Scientist: The target is elongation factor P hydroxylase, with this sequence: MNARFLEKTFHDVFFSAYNTVLKGGFEEPFYLAQDPQGISQIQYRYDYPSSALHEVSHWCVAGPQRRQQDDFGYWYAEDGRSLEQQKEFEKFEVQPQAYECLLHWSCGMRFDVSVDNLALPDYDASPFRNAVLQRALELIENGIPERVLAYATALYVNHYQAPAASLLSHLRECHENYCR

The starting design is a 70-residue minibinder: SGMYDNELYDLYVDLSMLIYEIEKNGGDPEIVEELKEMIKQLADVKGGDDEEAKKAIKKAKKLIEKVRSQ

Folding the sequences together gives this model.
């Protein structure tokens, strides 16, 4: 997967309506609410496609007020989360990582969950992974939110050269294959 | 059922950023514990009863306002 494909598709879908660009080449992810030209930037790590989609997925959860603020991603503890804090983190991360799952499958990428906790190196992510996959299925069956659906559709059409109408059946097949 | 999930997520991020800033600046550990308890309350209502989520949201916004005014 080419990160420039993700950037071009993102700009085609969102630049006009959201004044926002997806931009790589950074050591660390960052959401810049307003650059010197007044444009919002979703900054992802280097040229990594998974970093780009991870940041876009969190942007898709963010409401209008949050999108007006710079965001360093401070929802994790700097010294690592305790087990209790990790379970709390995971309850809130199910939604954005379910979005990320759908976006990965829309452009032919493999998906697995991100735990991001150095304090728990032997942590069993299976319950979290199962919750994310169940949420992804619920979204496929019950409705995908507008920004996620728009980007997933554009990624799918551009990557697979397929009709937009076949997106949901494609995502169901990906989910079935993952859970097999 | 889940009507407030995005707002709950936004408040979780706000509380987490406040905790980070306070700990970074050597602030009051009692305030940090109060913020952590609020995160636990938000996590407990996420995906559940909308009326309980609404109460937790109001409580979280009030706490954030109080902490930011200090």
């Amino acid at each position: 997967m080419n990160a420039r494909f993700l950037e071009k598709t993102f700009h085609d879908v969102f630049f006009s309506a959201y004044n926002t660009v997806l931009k790589g080449g950074f050591e660390e992810p960052f959401y810049l609410a307003q650059d010197p030209q007044g444009i919002s930037q979703i900054q992802y790590r280097y040229d990594y496609p998974s970093s780009a989609l991870h940041e876009v997925s969190h942007w898709c959860v963010a409401g209008p007020q949050r999108r007006q603020q710079d965001d360093f991603g401070y929802w994790y503890a700097e010294d690592g989360r305790s087990l209790e804090q990790q379970k709390e983190f995971e309850k809130f991360e199910v939604q954005p990582q379910a979005y990320e799952c759908l976006l990965h499958w829309s452009c032919g990428m493999r998906f697995d969950v991100s735990v991001d906790n150095l304090a728990l190196p032997d942590y069993d992510a299976s319950p979290f992974r199962n919750a994310v996959l169940q949420r992804a299925l619920e979204l496929i069956e019950n409705g995908i939110p507008e920004r996620v659906l728009a980007y997933a559709t554009a990624l799918y059409v551009n990557h697979y050269q397929a009709p937009a109408a076949s997106l949901l059946s494609h995502l169901r097949e990906c989910h079935e294959n993952y859970c097999r | 059922s889940g009507m407030y999930d995005n707002e709950l997520y936004d408040l979780y991020v706000d509380l987490s950023m406040l905790i980070y800033e306070i700990e970074k600046n050597g602030g009051d550990p009692e305030i940090v514990e109060e913020l952590k308890e609020m995160i636990k309350q938000l996590a407990d209502v996420k995906g559940g009863d909308d009326e309980e989520a609404k109460k937790a949201i109001k409580k979280a916004k009030k706490l954030i306002e109080k902490v930011r005014s200090q």

All structures and binding outcomes discussed here are computed predictions, not measurements.

The first candidate is Gly2Trp + Met17Arg. The binder's Gly2 sits in a loop with no stable target contact, and Met17, on helix 1, rests against the target's Tyr74. What's the effect on binding?

Colleague: Positive, with a large predicted gain, so this becomes the template, the design that further substitutions build on. Trp2 lies against the target's Val94 and Arg135 and hydrogen-bonds to Glu138. Arg17 meets the target's Trp75 and hydrogen-bonds to Gln69 and the Asp70 backbone. Both plausibly add anchor points, but their contributions can't be separated.

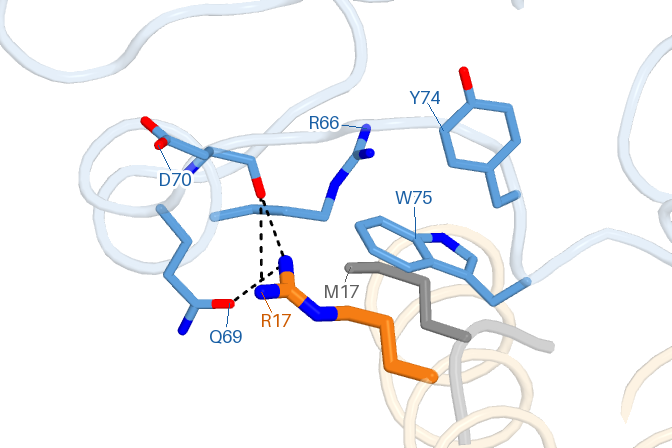
Met17Arg is shown with the old side chain in gray, the new one in orange, and target residues including Gln69, Asp70, Tyr74 and Trp75 in blue. Each close-up shows one of several predicted models, with close polar atoms joined by dashes; only those that persist from model to model count as bonds in the text.

Scientist: I'm deciding whether to order Tyr9Trp + Arg17Gln. Besides the new arginine, it replaces a helix 1 tyrosine that nestles among the target's His58, Val61, Arg66, Phe92 and Pro96 and hydrogen-bonds to Glu93. Better or worse than the template?

Colleague: Far worse; predicted binding drops. Trp9 stays in the pocket but loses the target's Glu93 and Pro96, while Gln17 only grazes its Arg66 and Asp71. Tryptophan may be too bulky, or glutamine too short to replace arginine's bonds.

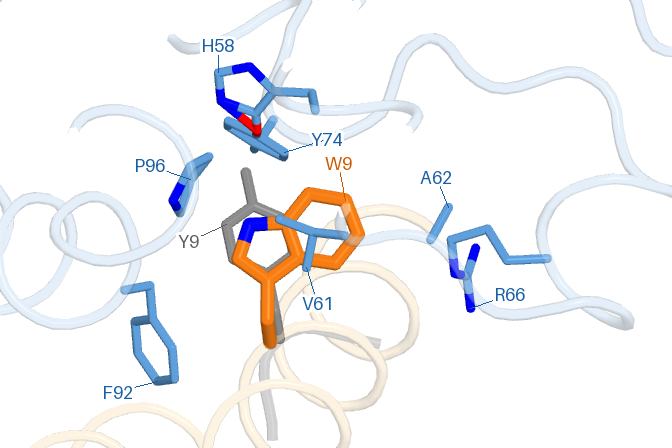
Tyr9Trp is shown among target residues including His58, Val61, Arg66 and Phe92.

Scientist: I'm thinking about Arg17Pro alone, at the position that touches the target's Gln69, Asp70 and Trp75. Worth it?

Colleague: Probably not; binding is predicted to fall sharply. Pro17 just brushes the target's Tyr74, and the binder's Ser16 and Tyr20 both lose target Trp75. Proline lacks the backbone hydrogen that a helix relies on, so it may distort helix 1 as well as removing arginine's contacts.

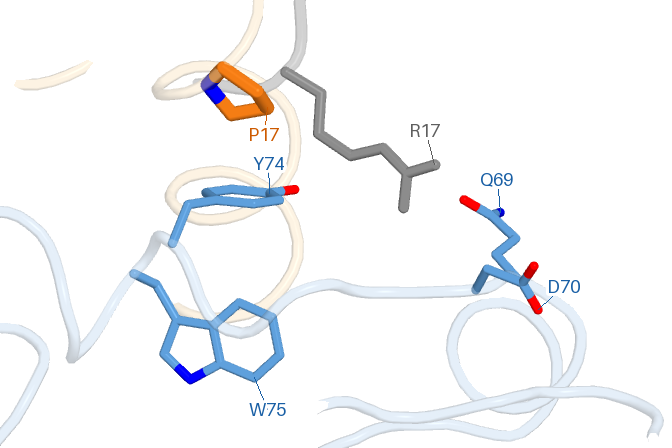
Arg17Pro is shown beside the target's Gln69, Asp70, Tyr74 and Trp75.

Scientist: Trp2 touches the target's Val94, Arg135 and Glu138. Asn6, on helix 1, touches the target's Val61 and hydrogen-bonds to Gln95 and Tyr99. Were the binder to carry Trp2Asp + Asn6Val, how would it fare?

Colleague: Far worse than the template, by the prediction. Asp2 hardly reaches target Arg135, and Val6 only skims target Val61. Aspartate lacks tryptophan's broad ring, and valine's side chain cannot hydrogen-bond, so either could explain the loss.

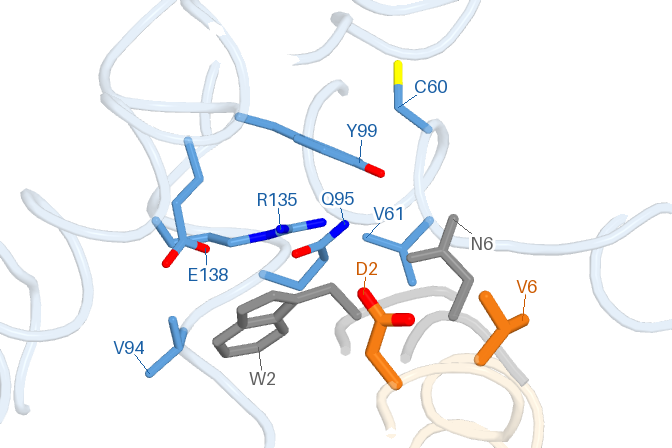
Trp2Asp + Asn6Val is shown with target residues including Val61, Gln95, Tyr99, Arg135 and Glu138.

Scientist: Asp5, on helix 1, leans against the target's Gln95. What's the effect of Asp5Ala?

Colleague: Positive, as modelled, and Ala5 joins the template. It keeps the contact with target Gln95, which the binder's Trp2 now reaches too. That small change doesn't fully explain the gain. Alanine may steady the helix, or avoid the cost of partly burying a charge.

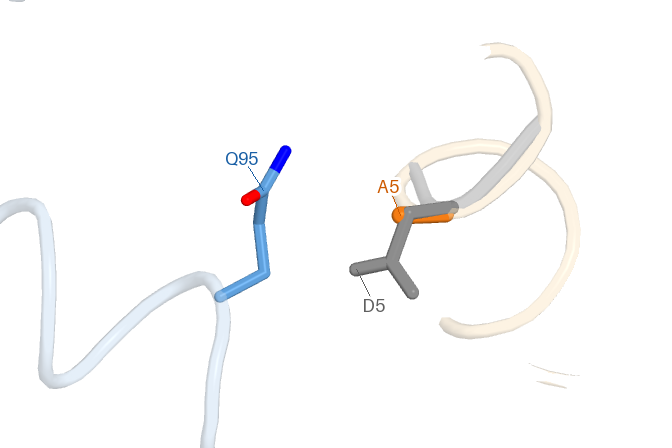
Asp5Ala is shown next to the target's Gln95.

Scientist: Asp10, also on helix 1, forms a salt bridge with the target's Arg66 and a hydrogen bond to its Gly63 backbone. If I order Asp10Glu, should I expect better or worse binding?

Colleague: Worse; predicted binding drops. Glu10 keeps both interactions, but other contacts shift: the binder's Tyr12 and Ser16 lose target Tyr76, and Arg17 trades its bond to target Asp70 for a salt bridge with Asp71. The longer side chain may nudge the helix out of position.

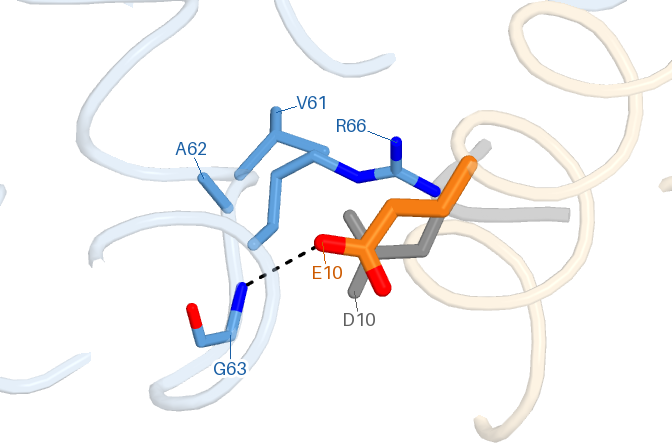
Asp10Glu is shown with the target's Val61, Ala62, Gly63 and Arg66.

Scientist: Trp2Gly + Arg17Met restores the starting residues where the template touches the target around Arg135 and Asp70. Is that worth it with Ala5 in place?

Colleague: Probably not; binding is expected to fall. Gly2 makes only glancing contact with target Arg135, and Met17 rests on target Trp75 without arginine's hydrogen bonds. This supports the value of the tryptophan and arginine pair, though it still doesn't separate them.

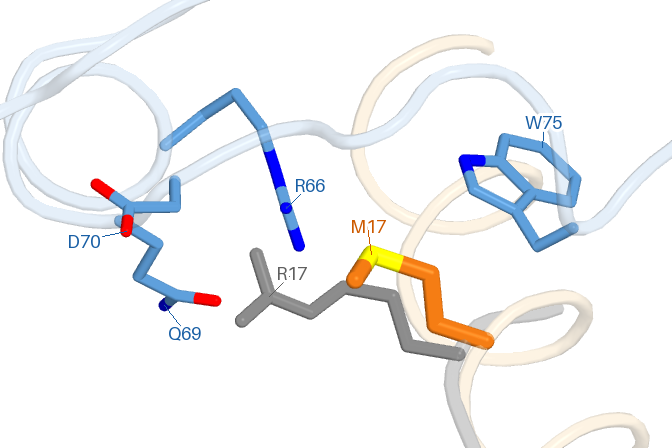
Arg17Met is shown with the target's Arg66, Gln69, Asp70 and Trp75.

Scientist: On helix 2, Asp44 forms a salt bridge with the target's Lys91. How would a binder carrying Asp44Glu fare?

Colleague: It is predicted to be on par with the template, which stays as it is. Glu44 has no lasting target contact, suggesting that the bridge contributes little, as is common for charge pairs exposed to water.

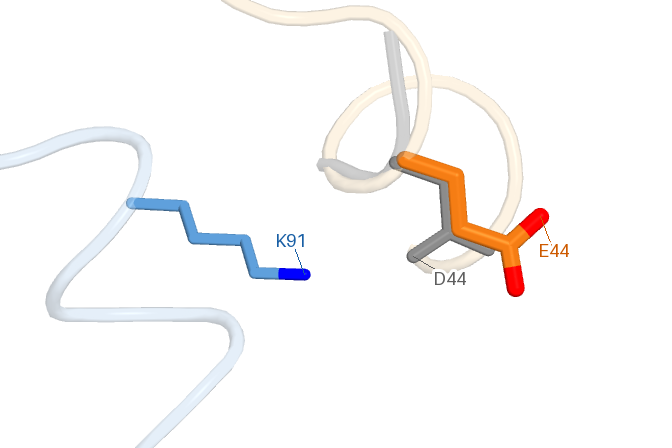
Asp44Glu is shown near the target's Lys91.

Scientist: Arg17Asn + Leu42Tyr changes the arginine bonded to the target's Gln69 and Asp70, plus a helix 2 leucine lying against target Phe92. The effect?

Colleague: Negative, and the computed loss is large. Asn17 makes no consistent contact, while Tyr42 still meets target Phe92. Asparagine is probably too short to span the gap, though the bulkier tyrosine could also be costly.

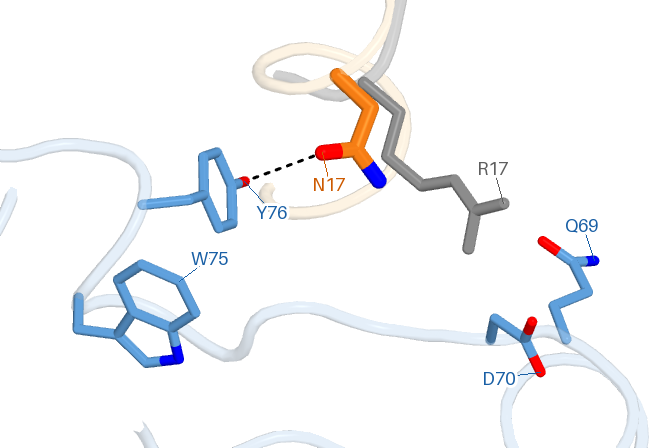
Arg17Asn is shown with the target's Gln69, Asp70, Trp75 and Tyr76.

Scientist: In the current template, Tyr9 hydrogen-bonds to the target's His58 and Glu93, and Tyr12, a helical turn away, touches the target's Tyr76 and Phe92. Before I order Tyr9Leu + Tyr12Phe, is it better or worse?

Colleague: Much worse; modelled binding drops. Leu9 keeps the target's Val61, Phe92 and Pro96 but loses His58, Arg66 and Glu93. Phe12 retains its partners and adds target Phe89. That points toward an underfilled pocket at position 9, although neither substitution is isolated.

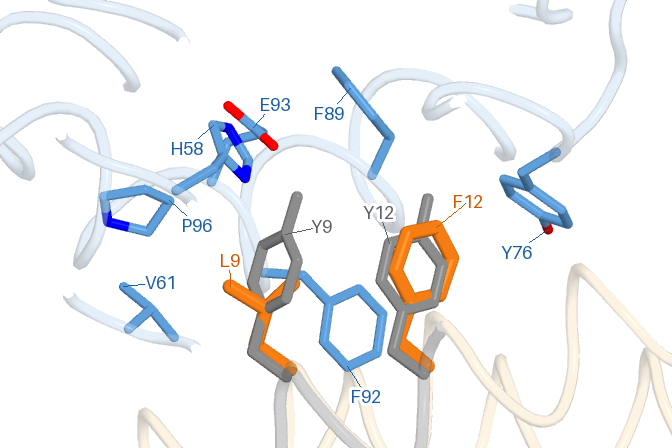
Tyr9Leu + Tyr12Phe is shown among target residues including His58, Tyr76, Phe92 and Glu93.

Scientist: What about Tyr9His, replacing that same tyrosine bonded to the target's His58 and Glu93? Worth it?

Colleague: Not for binding; little change is expected, and the template keeps Tyr9. His9 sits against the target's Val61, Phe92 and Pro96 and hydrogen-bonds to the Phe92 backbone. So tyrosine's particular hydrogen bonds appear replaceable. A flat ring of modest size with a polar group may be what suits this pocket.

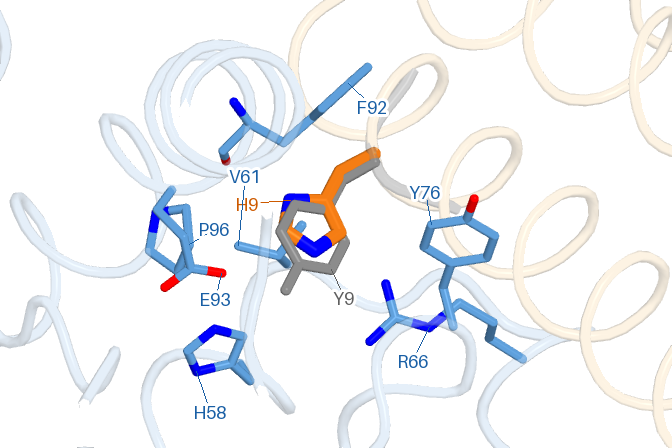
Tyr9His is shown among target residues including His58, Val61, Phe92, Glu93 and Pro96.

Scientist: Asn6 bonds to the target's Gln95 and Tyr99, and Leu42 touches its Phe92. Were the binder to carry Asn6Asp + Leu42Met, how would it compare?

Colleague: The prediction is worse than the template. Both new residues keep those partners, so the direct contacts don't explain it. The binder's Trp2 does lose the target's Val94 and Gln95. A charge at position 6 or a more flexible chain at 42 might be responsible.

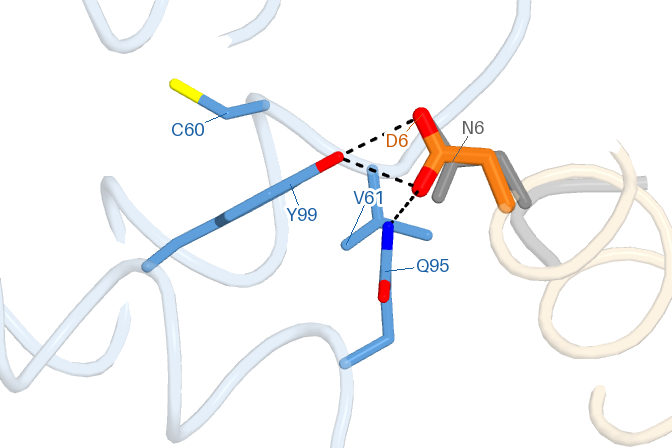
Asn6Asp is shown with the target's Cys60, Val61, Gln95 and Tyr99.

Scientist: Ala5Ser + Tyr9Leu alters the alanine against target Gln95 and the tyrosine between target His58 and Phe92. In a word?

Colleague: Negative, with a steep predicted fall. Ser5 has no settled contact, and Leu9 touches only the target's Val61 and Phe92. Leucine at 9 now features in two much poorer candidates, which strengthens the suspicion against it, but serine's weaker preference for helices may contribute here.

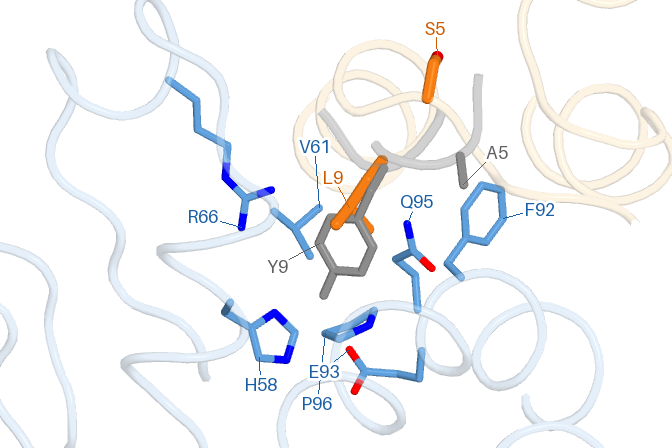
Ala5Ser + Tyr9Leu is shown with target residues including His58, Val61, Phe92 and Gln95.

Scientist: Farther along helix 1, Ser16 touches the target's Trp75 and Tyr76, and Tyr20 its Tyr74 and Trp75. I'm weighing an order for Ser16Thr + Tyr20Arg. Better or worse?

Colleague: Far worse, according to the prediction. Neither new residue holds a target contact, and the binder's Arg17 loses target Trp75 too. This aromatic patch may need tyrosine's ring against it, or the branched threonine may sit awkwardly.

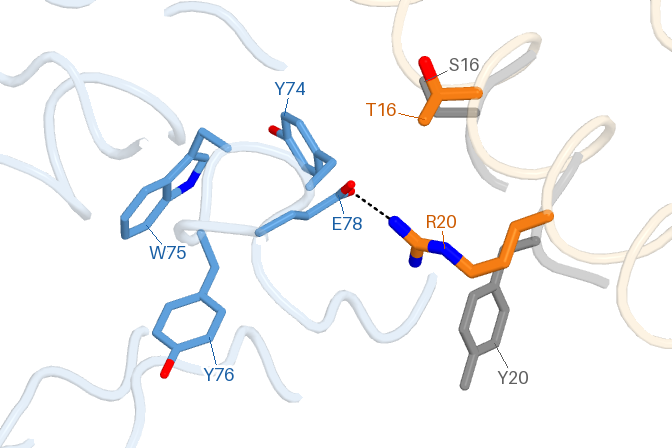
Ser16Thr + Tyr20Arg is shown with the target's Tyr74, Trp75, Tyr76 and Glu78.

Scientist: Ile39 and Leu42, on helix 2, both lie against the target's Phe92. Is Ile39His + Leu42Phe worth trying?

Colleague: Probably not; a large drop in binding is predicted. The binder can't be placed reliably on the target, so there are no new contacts to interpret. Rings at these positions might disrupt how the helices fit together, but that is conjecture.

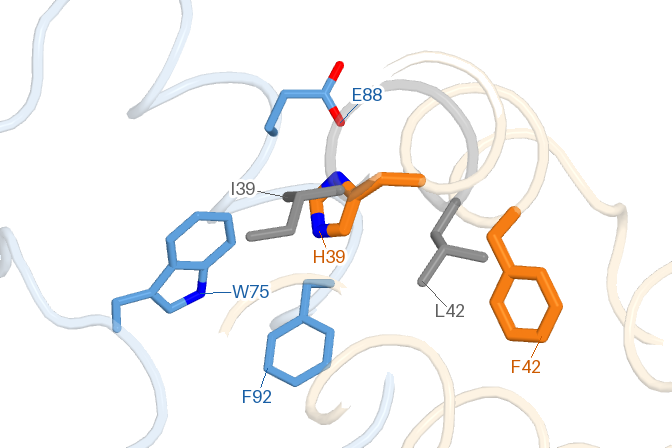
Ile39His + Leu42Phe is shown with the target's Trp75, Glu88 and Phe92.

Scientist: Beside Ile39 and its contact with target Phe92, the binder's Lys40 forms a salt bridge with target Glu84. How would Ile39Met + Lys40Ile fare?

Colleague: It is expected to fare worse than the template. Met39 shifts to target Tyr76, and Ile40 only brushes target Glu88. Losing the charge pair may matter, though the binder's distant Trp2 also loses its bond to target Glu138, suggesting a wider shift.

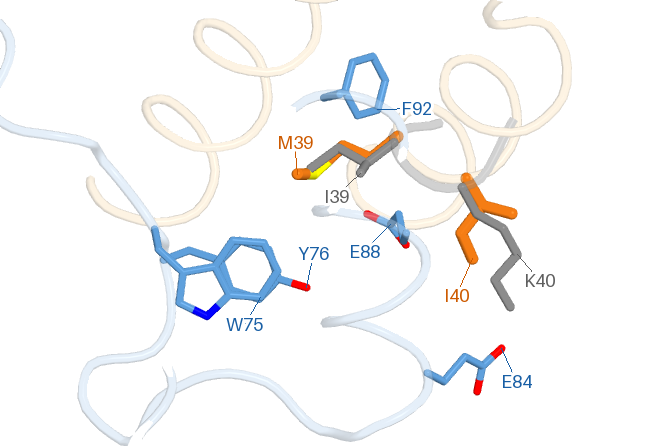
Ile39Met + Lys40Ile is shown with target residues including Tyr76, Glu84, Glu88 and Phe92.

Scientist: Ser16Leu + Lys46Val changes the serine against the target's Trp75 and Tyr76, and a loop lysine against its Lys91 and Phe92. What's the effect?

Colleague: Positive in the prediction, and both substitutions enter the template. Leu16 touches the same rings as serine, probably covering them better with its larger nonpolar surface. Val46 keeps target Phe92 and removes a positive charge near target Lys91, which may ease repulsion. Either could supply the gain.

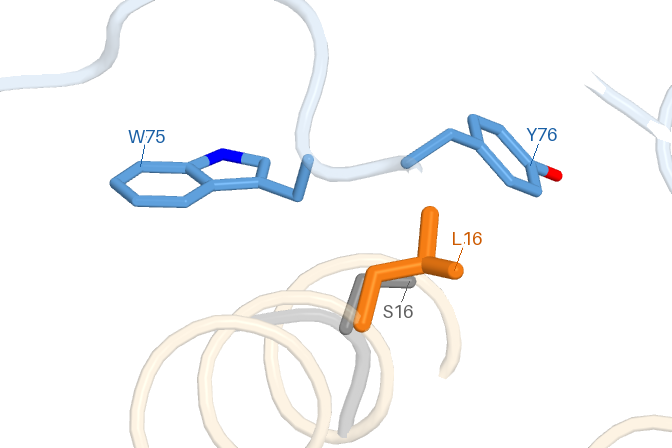
Ser16Leu is shown against the target's Trp75 and Tyr76.

Scientist: Leu16 now covers the target's Trp75 and Tyr76, and Ile39 rests on its Glu88. If I order Leu16Ile + Ile39Val, is that better or worse?

Colleague: Neither; predicted binding is about the same, so the template is unchanged. Ile16 and Val39 keep the same partners, suggesting that these positions tolerate modest changes in aliphatic shape.

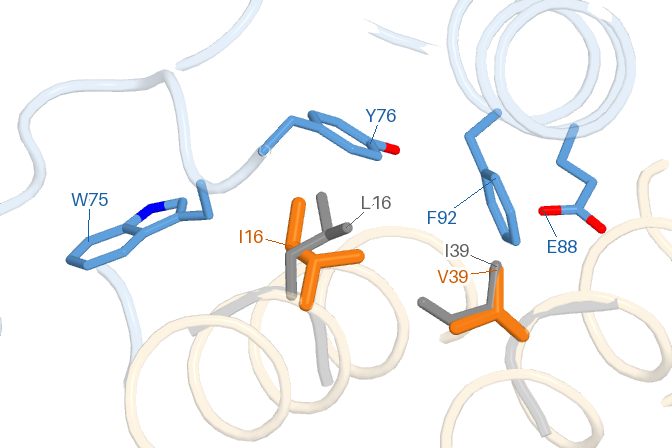
Leu16Ile + Ile39Val is shown with the target's Trp75, Tyr76, Glu88 and Phe92.

Scientist: Which design comes out best overall?

Colleague: The one carrying Gly2Trp + Asp5Ala + Ser16Leu + Met17Arg + Lys46Val. It is predicted to bind far better than the starting design, with a confidently modelled interface. Its sequence is: SWMYANELYDLYVDLLRLIYEIEKNGGDPEIVEELKEMIKQLADVVGGDDEEAKKAIKKAKKLIEKVRSQ

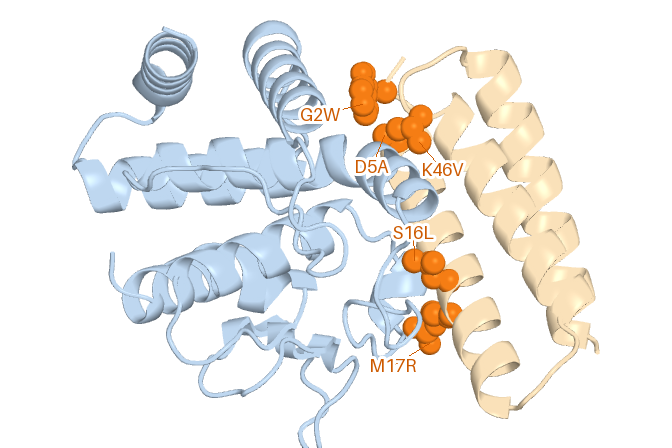
The whole final complex is shown with the target in pale blue, the binder in pale orange, and side chains that differ from the start as orange spheres.

Scientist: So what does this target want from a binder?

Colleague: The predictions favor an interface carried mainly by helix 1 and the loop before it, though paired substitutions leave many individual roles inferred. At one end, they favor tryptophan at binder position 2 against the target's Val94, Arg135 and Glu138, a small alanine at 5, and a neutral asparagine at 6 bonding to target Gln95 and Tyr99. In the middle, they favor tyrosine or histidine at 9 in the pocket lined by target Val61, Phe92 and Pro96, and the short aspartate at 10 beside target Arg66. Around the target's Trp75, they favor leucine or isoleucine at 16, tyrosine at 20, and arginine at 17, long enough to reach the target's Asp70 backbone.

In support, the binder's Tyr12, Leu42, Ala43 and Val46 surround target Phe92, with isoleucine or valine nearby at 39. The predictions argue most directly against proline at 17 and glutamate at 10. Less directly, they discourage small residues at 2, leucine or tryptophan at 9, shorter side chains at 17, and rings at 39 and 42.